The binder covered a surface of TsaE, a tRNA threonylcarbamoyladenosine biosynthesis protein from Cytophagales, that ran from a largely hydrophobic helical patch, across loops bearing aromatic side chains, to a strand rich in glutamate. All structures and binding outcomes described here were predictions, with no affinity measurement behind them.

Target sequence: MKYLNVGVEGLSQVADEIIKIGNELPVWTFVGNLGAGKTTLIKILANKLHIQDSISSPTFSYVNEYDGKVFHFDCYRLRSLEEALDFGIEEYLDSGKKCWIEWPQIVEPILPTPYLEINIEHNENISRNIYLKIIK

Starting minibinder, 81 residues: GAEETRRAYREAKRAYQTAMQEYVETNERFERGIAELERNGEDPDELQIKYDELNKADFPRVVALAFAEFDGLKAVRALEQ

Structure prediction before any mutation:
């Protein structure tokens, strides 16, 4: 699915679609550059799911847990797949809880399928293009 | 043999690390450039579009290298049985 020229107001509507599509998918990946708005979208999603904990990117720890319901990963600093496995990411993926993964490149090979891929890129005038794909 | 398998894994891991480091450095350079333009009251849109174009080209390549590293890791783990 493609959502072109999404402004700030449109992010809430796209988040509704993400929740609808991804409700039964335990893993959601967030793809995009540093300034694309991945963490902003995660905050909107968390709010819509009534998560009470504060949302922030796990800058120095690889994972945050919110309300005992969601694991939020940021794999930006991982140097290898071995490092992710040593950190115990497979245990989180097998937990039955939702896993939201920013910068999923290094862990793509071990993600359970199907999972939801959320791709965000800049567009003109601070808008975004957002692409949703179920990876099977 | 076993030494060749471990060498291939180390080479695949190094290839991923190099590509990801370059990807990270490029992202950080673009972010700094965008921040400087905004601080000066200049329009960053053209630079933001170029940034997204580079990421579109780089993301699938870096993922492919992650799969190559995984294949190497599986091969090394098979030796440990």
């Amino acid at each position: 699915m493609k959502y072109l020229n999404v402004g700030v107001e449109g992010l809430s509507q796209v988040a509704d679609e993400i929740i609808k599509i991804g409700n039964e998918l335990p893993v959601w990946t967030f793809v995009g550059n540093l300034g694309a708005g991945k963490t902003t979208l995660i905050k909107i999603l968390a709010n819509k799911l009534h998560i009470q904990d504060s949302i922030s990117s796990p800058t120095f720890s690889y994972v945050n847990e919110y309300d005992g319901k969601v694991f939020h990963f940021d794999c930006y600093r991982l140097r290898s797949l071995e490092e992710a496995l040593d950190f115990g990411i497979e245990e989180y993926l097998d937990s039955g809880k939702k896993c939201w993964i920013e910068w999923p490149q290094i862990v793509e090979p071990i993600l359970p399928t199907p999972y939801l891929e959320i791709n965000i890129e800049h567009n003109e005038n601070i808008s975004r293009n957002i692409y949703l794909k179920i990876i099977k | 043999g076993a030494e060749e398998t471990r060498r291939a894994y180390r080479e695949a891991k190094r290839a991923y690390q190099t590509a990801m480091q370059e990807y990270v450095e490029t992202n950080e350079r673009f972010e700094r450039g965008i921040a400087e333009l905004e601080r000066n009251g200049e329009d960053p849109d053209e630079l933001q579009i170029k940034y997204d174009e580079l990421n579109k080209a780089d993301f699938p390549r870096v993922v492919a290298l992650a799969f190559a590293e995984f294949d190497g890791l599986k091969a090394v783990r098979a030796l440990e049985q």

The binder met this surface with two helices. Each mutant was made from the best design so far, the incumbent, and compared with it.

The first mutant combined E69→L and L73→A in helix 2. Binder E69 had rested against target S80 and L81 and hydrogen-bonded to the L81 backbone, whereas L73 had only grazed target L85. The modelled interaction became far weaker, and the starting design was kept. No reliable pose emerged. Leucine cannot reproduce the glutamate's hydrogen bond, a plausible cause, although the two changes were not separated.

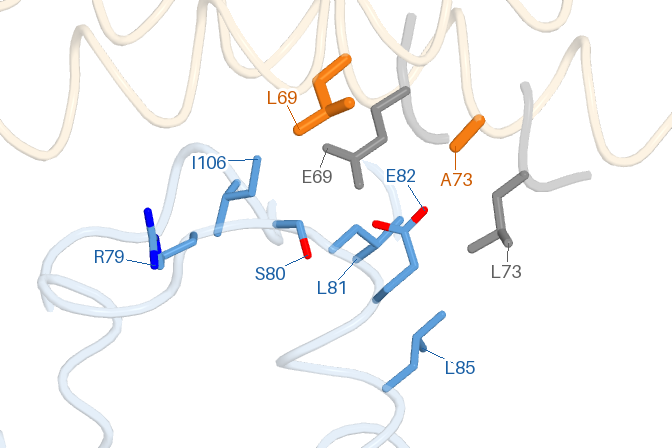
E69→L and L73→A near target S80, L81, E82 and L85, with old side chains in gray, new ones in orange and target residues in blue. These views use one predicted model apiece and draw its polar contacts as dashes; some don't hold up in repeat predictions, and the text doesn't count them.

A66→Y was paired with E69→Q. Binder A66 had sat against target I106 and P109, close to where E69 met target S80 and L81. This pair also weakened the modelled interaction greatly and was dropped. The binder could not be placed with confidence. Tyrosine may have been too large for the alanine's space, and glutamine, though still able to hydrogen-bond, gave up the negative charge.

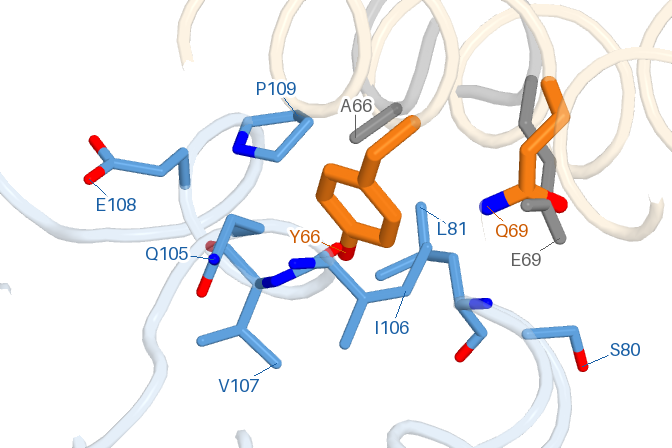
A66→Y and E69→Q, laid onto the incumbent's pose, with target S80, L81, I106 and P109.

At the same positions, A66→V and E69→N replaced the methyl group facing target I106 and P109 and the carboxylate bonded to the target L81 backbone. A much weaker modelled interaction again left the incumbent in place. There was no dependable pose to inspect. Even valine might have crowded the contact, or asparagine might have fallen short of the backbone. Because all three mutants so far had lost E69, the tolerance of position 66 remained uncertain.

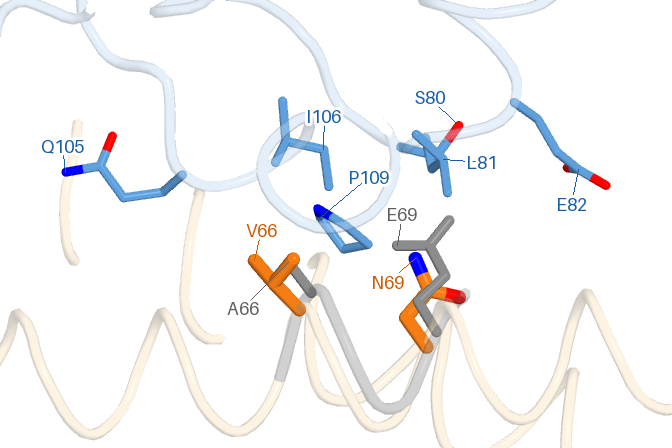
A66→V and E69→N beside target S80, L81, I106 and P109.

D45→L and F67→N altered distant parts of helix 2. Binder D45 had touched target E124 and hydrogen-bonded to the N125 backbone, while F67 had lain against target E108 and P109. The modelled interaction weakened, and neither change was retained. The binding geometry was left uncertain. Loss of the polar bond, of the aromatic packing, or of both could have been responsible.

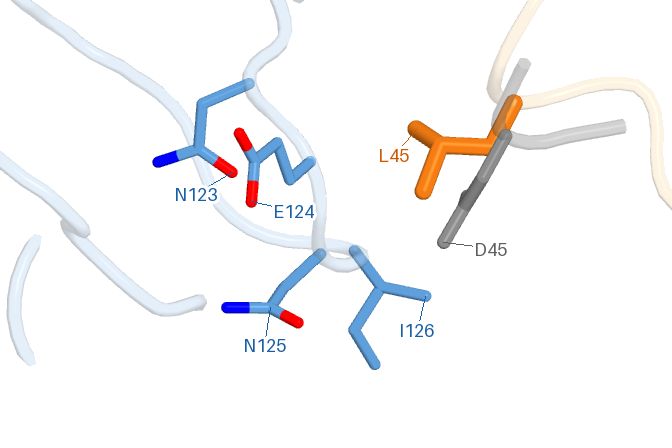
D45→L with target N123, E124, N125 and I126.

V62→K changed a single binder residue, a valine that had packed against target Q105. The result was a far weaker modelled interaction, so valine stayed. No convincing complex was predicted. Position 62 probably became sheltered from water on binding, which would make a lysine charge costly without an acidic partner.

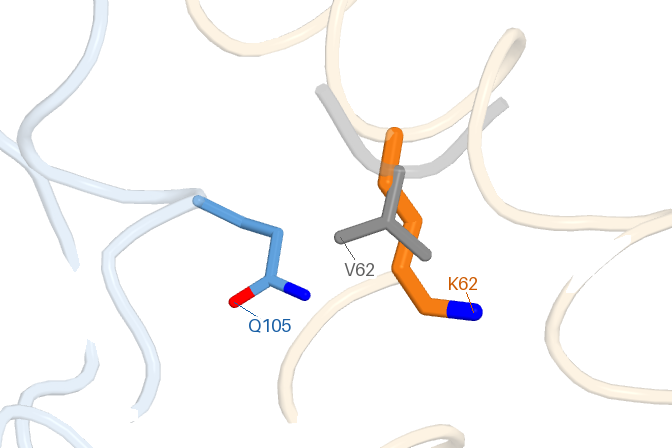
V62→K next to target Q105.

F67→K replaced the binder ring that had covered target E108 and P109. The modelled interaction came out weaker, and the change was discarded. With no trustworthy pose, there was no evidence that lysine paired with the target glutamate. Aromatic rings pack well on proline, and that contact was probably worth more than an exposed charge pair.

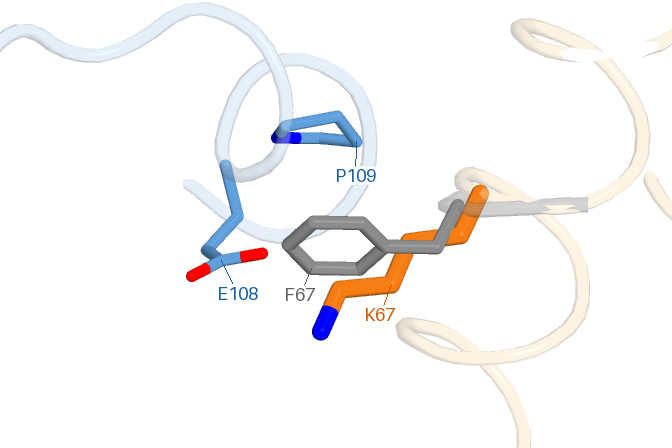
F67→K with target E108 and P109.

Near the end of helix 2, R77→Y replaced an arginine that had made only glancing contact with target L85. It weakened the modelled interaction, and the incumbent stood. The mutant had no well-defined pose, and so marginal an original contact did not explain the loss.

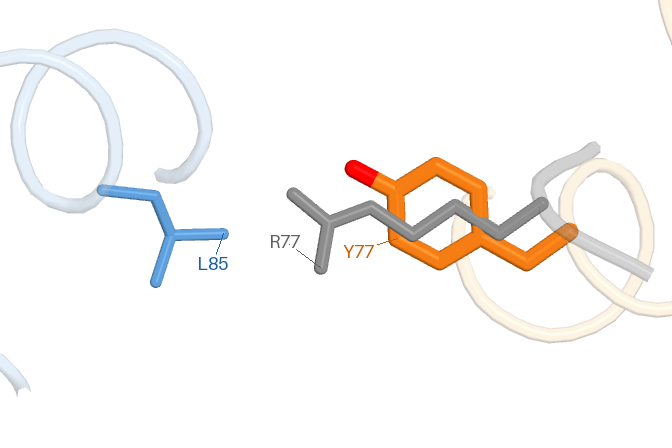
R77→Y near target L85.

D45→H exchanged the binder aspartate that had contacted target E124 and bonded to the N125 backbone. The modelled interaction was essentially unchanged, and aspartate was retained. Histidine still touched target E124 but made no backbone hydrogen bond. That bond therefore seemed dispensable, hinting that the earlier D45→L and F67→N mutant had suffered for another reason.

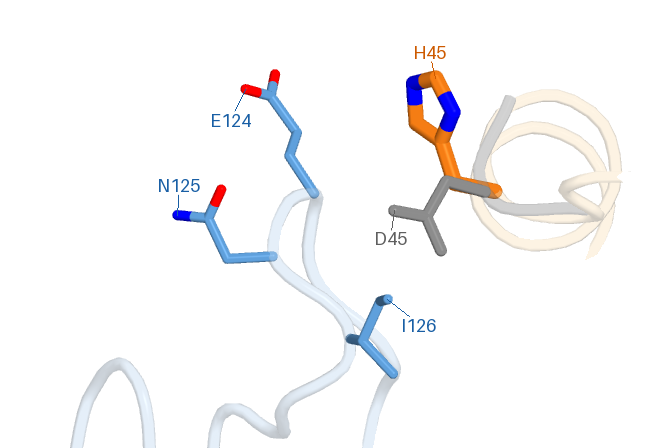
D45→H alongside target E124, N125 and I126.

Y16→M and F59→E removed one aromatic residue from each helix. Binder Y16 had leaned on target R79 and I106, and F59 on target V31 and Q105. The modelled interaction weakened sharply, and both changes were rejected. No pose could be assigned with confidence. A carboxylate beside the hydrophobic target V31 was likely unfavorable, but loss of the tyrosine ring may also have contributed.

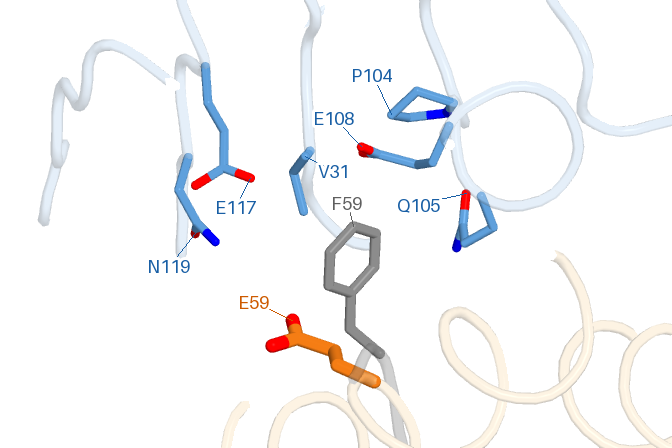
F59→E, superimposed on the incumbent's pose, with target V31, P104 and Q105.

D52→F was combined with F70→Y. Binder D52 had touched target E121 and H122 and hydrogen-bonded to the H122 backbone, while F70 had nestled among target L81, P109 and I110. Together they left the modelled interaction about level, and the incumbent was not replaced. Binder Y70 kept the same partners, whereas F52 merely brushed target H122. Both changes may have been tolerated, or a gain at one may have offset a loss at the other.

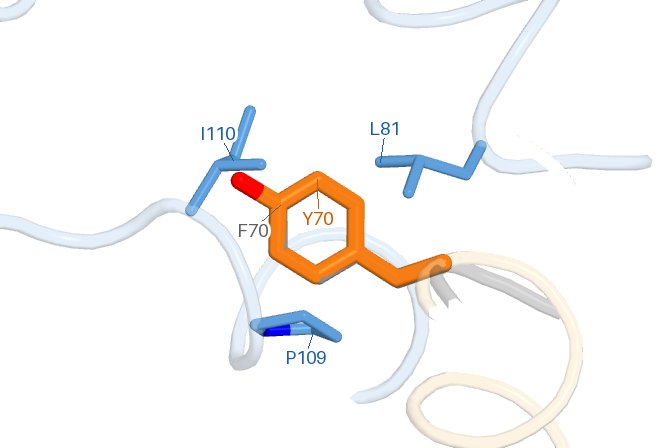
F70→Y among target L81, P109 and I110.

F70→Y was then paired with V24→Q in helix 1. Binder V24 had packed against target Y76, and F70 against target L81, P109 and I110. The modelled interaction grew stronger, and this mutant became the incumbent. Binder Q24 preserved the contact with target Y76 and added a hydrogen bond to its backbone, while Y70 kept the phenylalanine's partners. Elsewhere, binder Y23 gained a hydrogen bond to target Q105, and binder E28 lost one to target Y76. The glutamine amide, able to reach a loop backbone, offered the likeliest explanation, although neither change was tested alone.

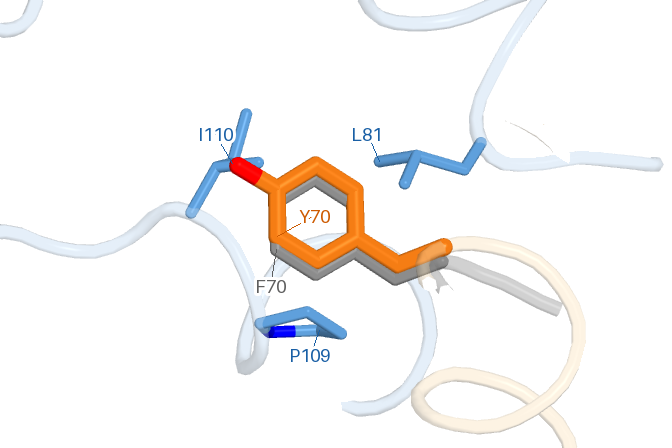
F70→Y in the mutant also carrying V24→Q, with target L81, P109 and I110.

On this background, V62→L lengthened the binder side chain that had met target Q105. A stronger modelled interaction followed, and leucine was carried forward. It still lay against target Q105. Binder N27 gained a hydrogen bond to target Y76, while the bond from binder Y23 to target Q105 and a contact between binder Y16 and target S80 disappeared. Leucine probably filled the space better than valine, without the charge that lysine had brought.

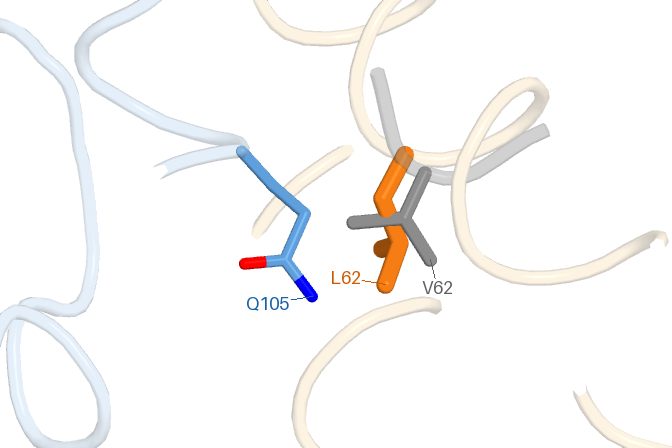
V62→L against target Q105.

K56→H replaced the binder lysine that had formed a salt bridge with target E121. The strength of the modelled interaction hardly moved, and lysine remained. Histidine made no persistent contact with the target. The salt bridge thus appeared to contribute little, as is common for charge pairs exposed to water.

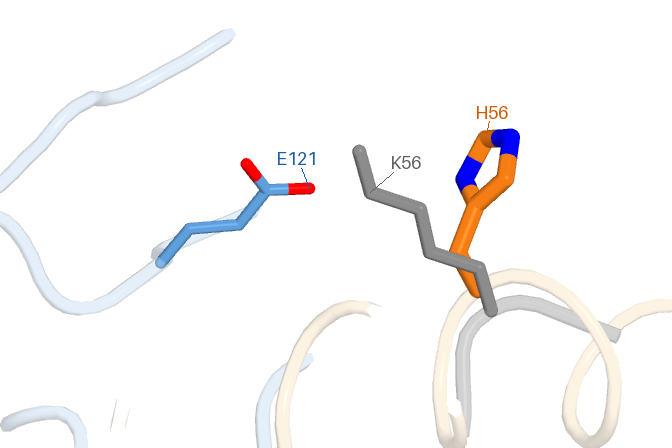
K56→H near target E121.

Y51→L and D52→H changed adjacent residues of helix 2. In the incumbent, Y51 had rested on target N33, and D52 had hydrogen-bonded to target N33 and H122, including the H122 backbone. The pair strengthened the modelled interaction, and both changes entered the incumbent. Binder L51 stayed against target N33, while H52 gave up the hydrogen bonds and settled against target E121. Farther away, binder E28 regained its hydrogen bond to target Y76 and formed a salt bridge with target R77. Binder F59 exchanged contact with target P104 for W103, and binder N55 left target N33. These scattered shifts suggested a more favorable seating of both helices, which could not be credited to either change alone.

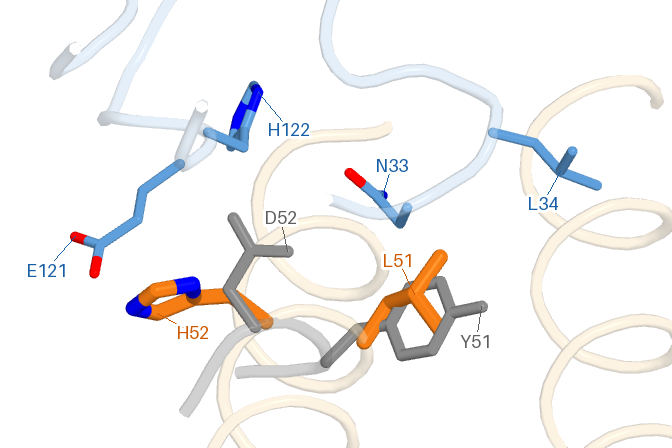
Y51→L and D52→H with target N33, L34, E121 and H122.

F59→V was made together with F67→Y. Binder F59 had by now been touching target V31, W103 and Q105, and F67 target E108 and P109. The modelled interaction was much weaker, and both phenylalanines were kept. Binder V59 reached only target Q105, Y67 touched only target P109, and binder L62 lost its contact with target Q105. Valine was probably too small to span the hydrophobic site, though the added hydroxyl at position 67 may have shared the blame.

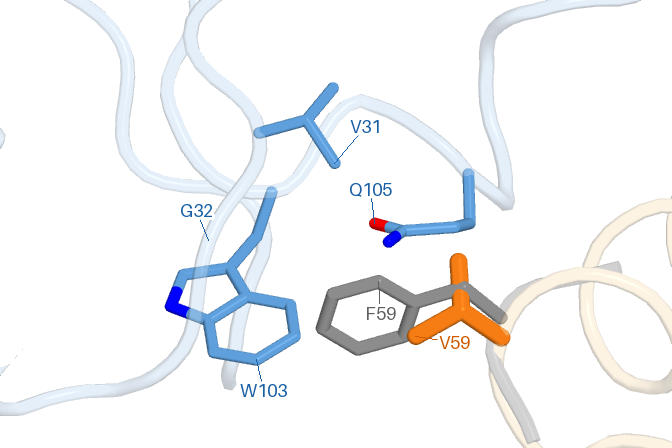
F59→V with target V31, G32, W103 and Q105.

F67→H put a smaller, polar ring in place of the binder phenyl group lying over target E108 and P109. It made the modelled interaction far weaker and was not adopted. Histidine stayed on target P109 and hydrogen-bonded to target E108. Binder Y9 gained a hydrogen bond to target E82, and binder N27 and N55 gained contacts with target L34 and N33, respectively. However, binder N27 lost its bond to target Y76, and binder F59 parted from target W103. Consistent with the lysine mutant, a polar group seemed a poor substitute for a broad nonpolar face, even when it found a partner.

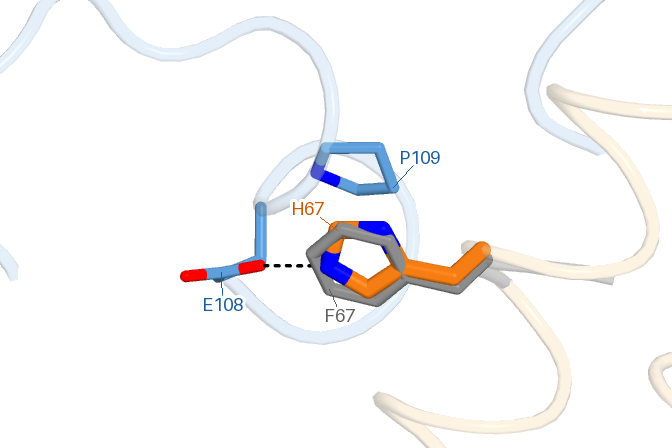
F67→H beside target E108 and P109.

The best design overall carried V24→Q, Y51→L, D52→H, V62→L and F70→Y. Its modelled interaction was far stronger than that of the starting design, and its interface was predicted with confidence.

Final sequence: GAEETRRAYREAKRAYQTAMQEYQETNERFERGIAELERNGEDPDELQIKLHELNKADFPRLVALAFAEYDGLKAVRALEQ

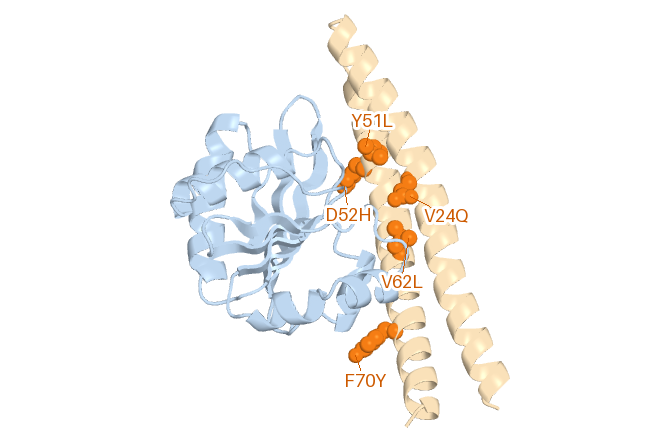
The whole final complex, with the target in pale blue, the binder in pale orange and the side chains that differ from the start as orange spheres.

Against this target, the predictions favored a nonpolar face on binder helix 2. The clearest evidence, from single changes, supported leucine at 62 against target Q105 and phenylalanine at 67 over target E108 and P109. Paired changes supported, less directly, phenylalanine at 59 against target V31 and W103, a small residue at 66 against target I106 and P109, and glutamate at 69 bonding to the backbone of target L81 and E82. Either phenylalanine or tyrosine at 70 covered target L81, P109 and I110.

Around that face, the favored design engaged target Y76 and R77 through polar side chains on helix 1, namely Q24, N27 and E28, and kept binder Y16 against target R79 and I106. It paired leucine at 51 with histidine at 52, facing target N33 and E121. Binder positions 45 and 56 each accepted histidine and lost a polar contact at little predicted cost. The predictions argued against a charge at 62, polar replacements at 67 and tyrosine at 77, and, with the uncertainty of paired changes, against a small or charged residue at 59, a larger one at 66, or the loss of E69.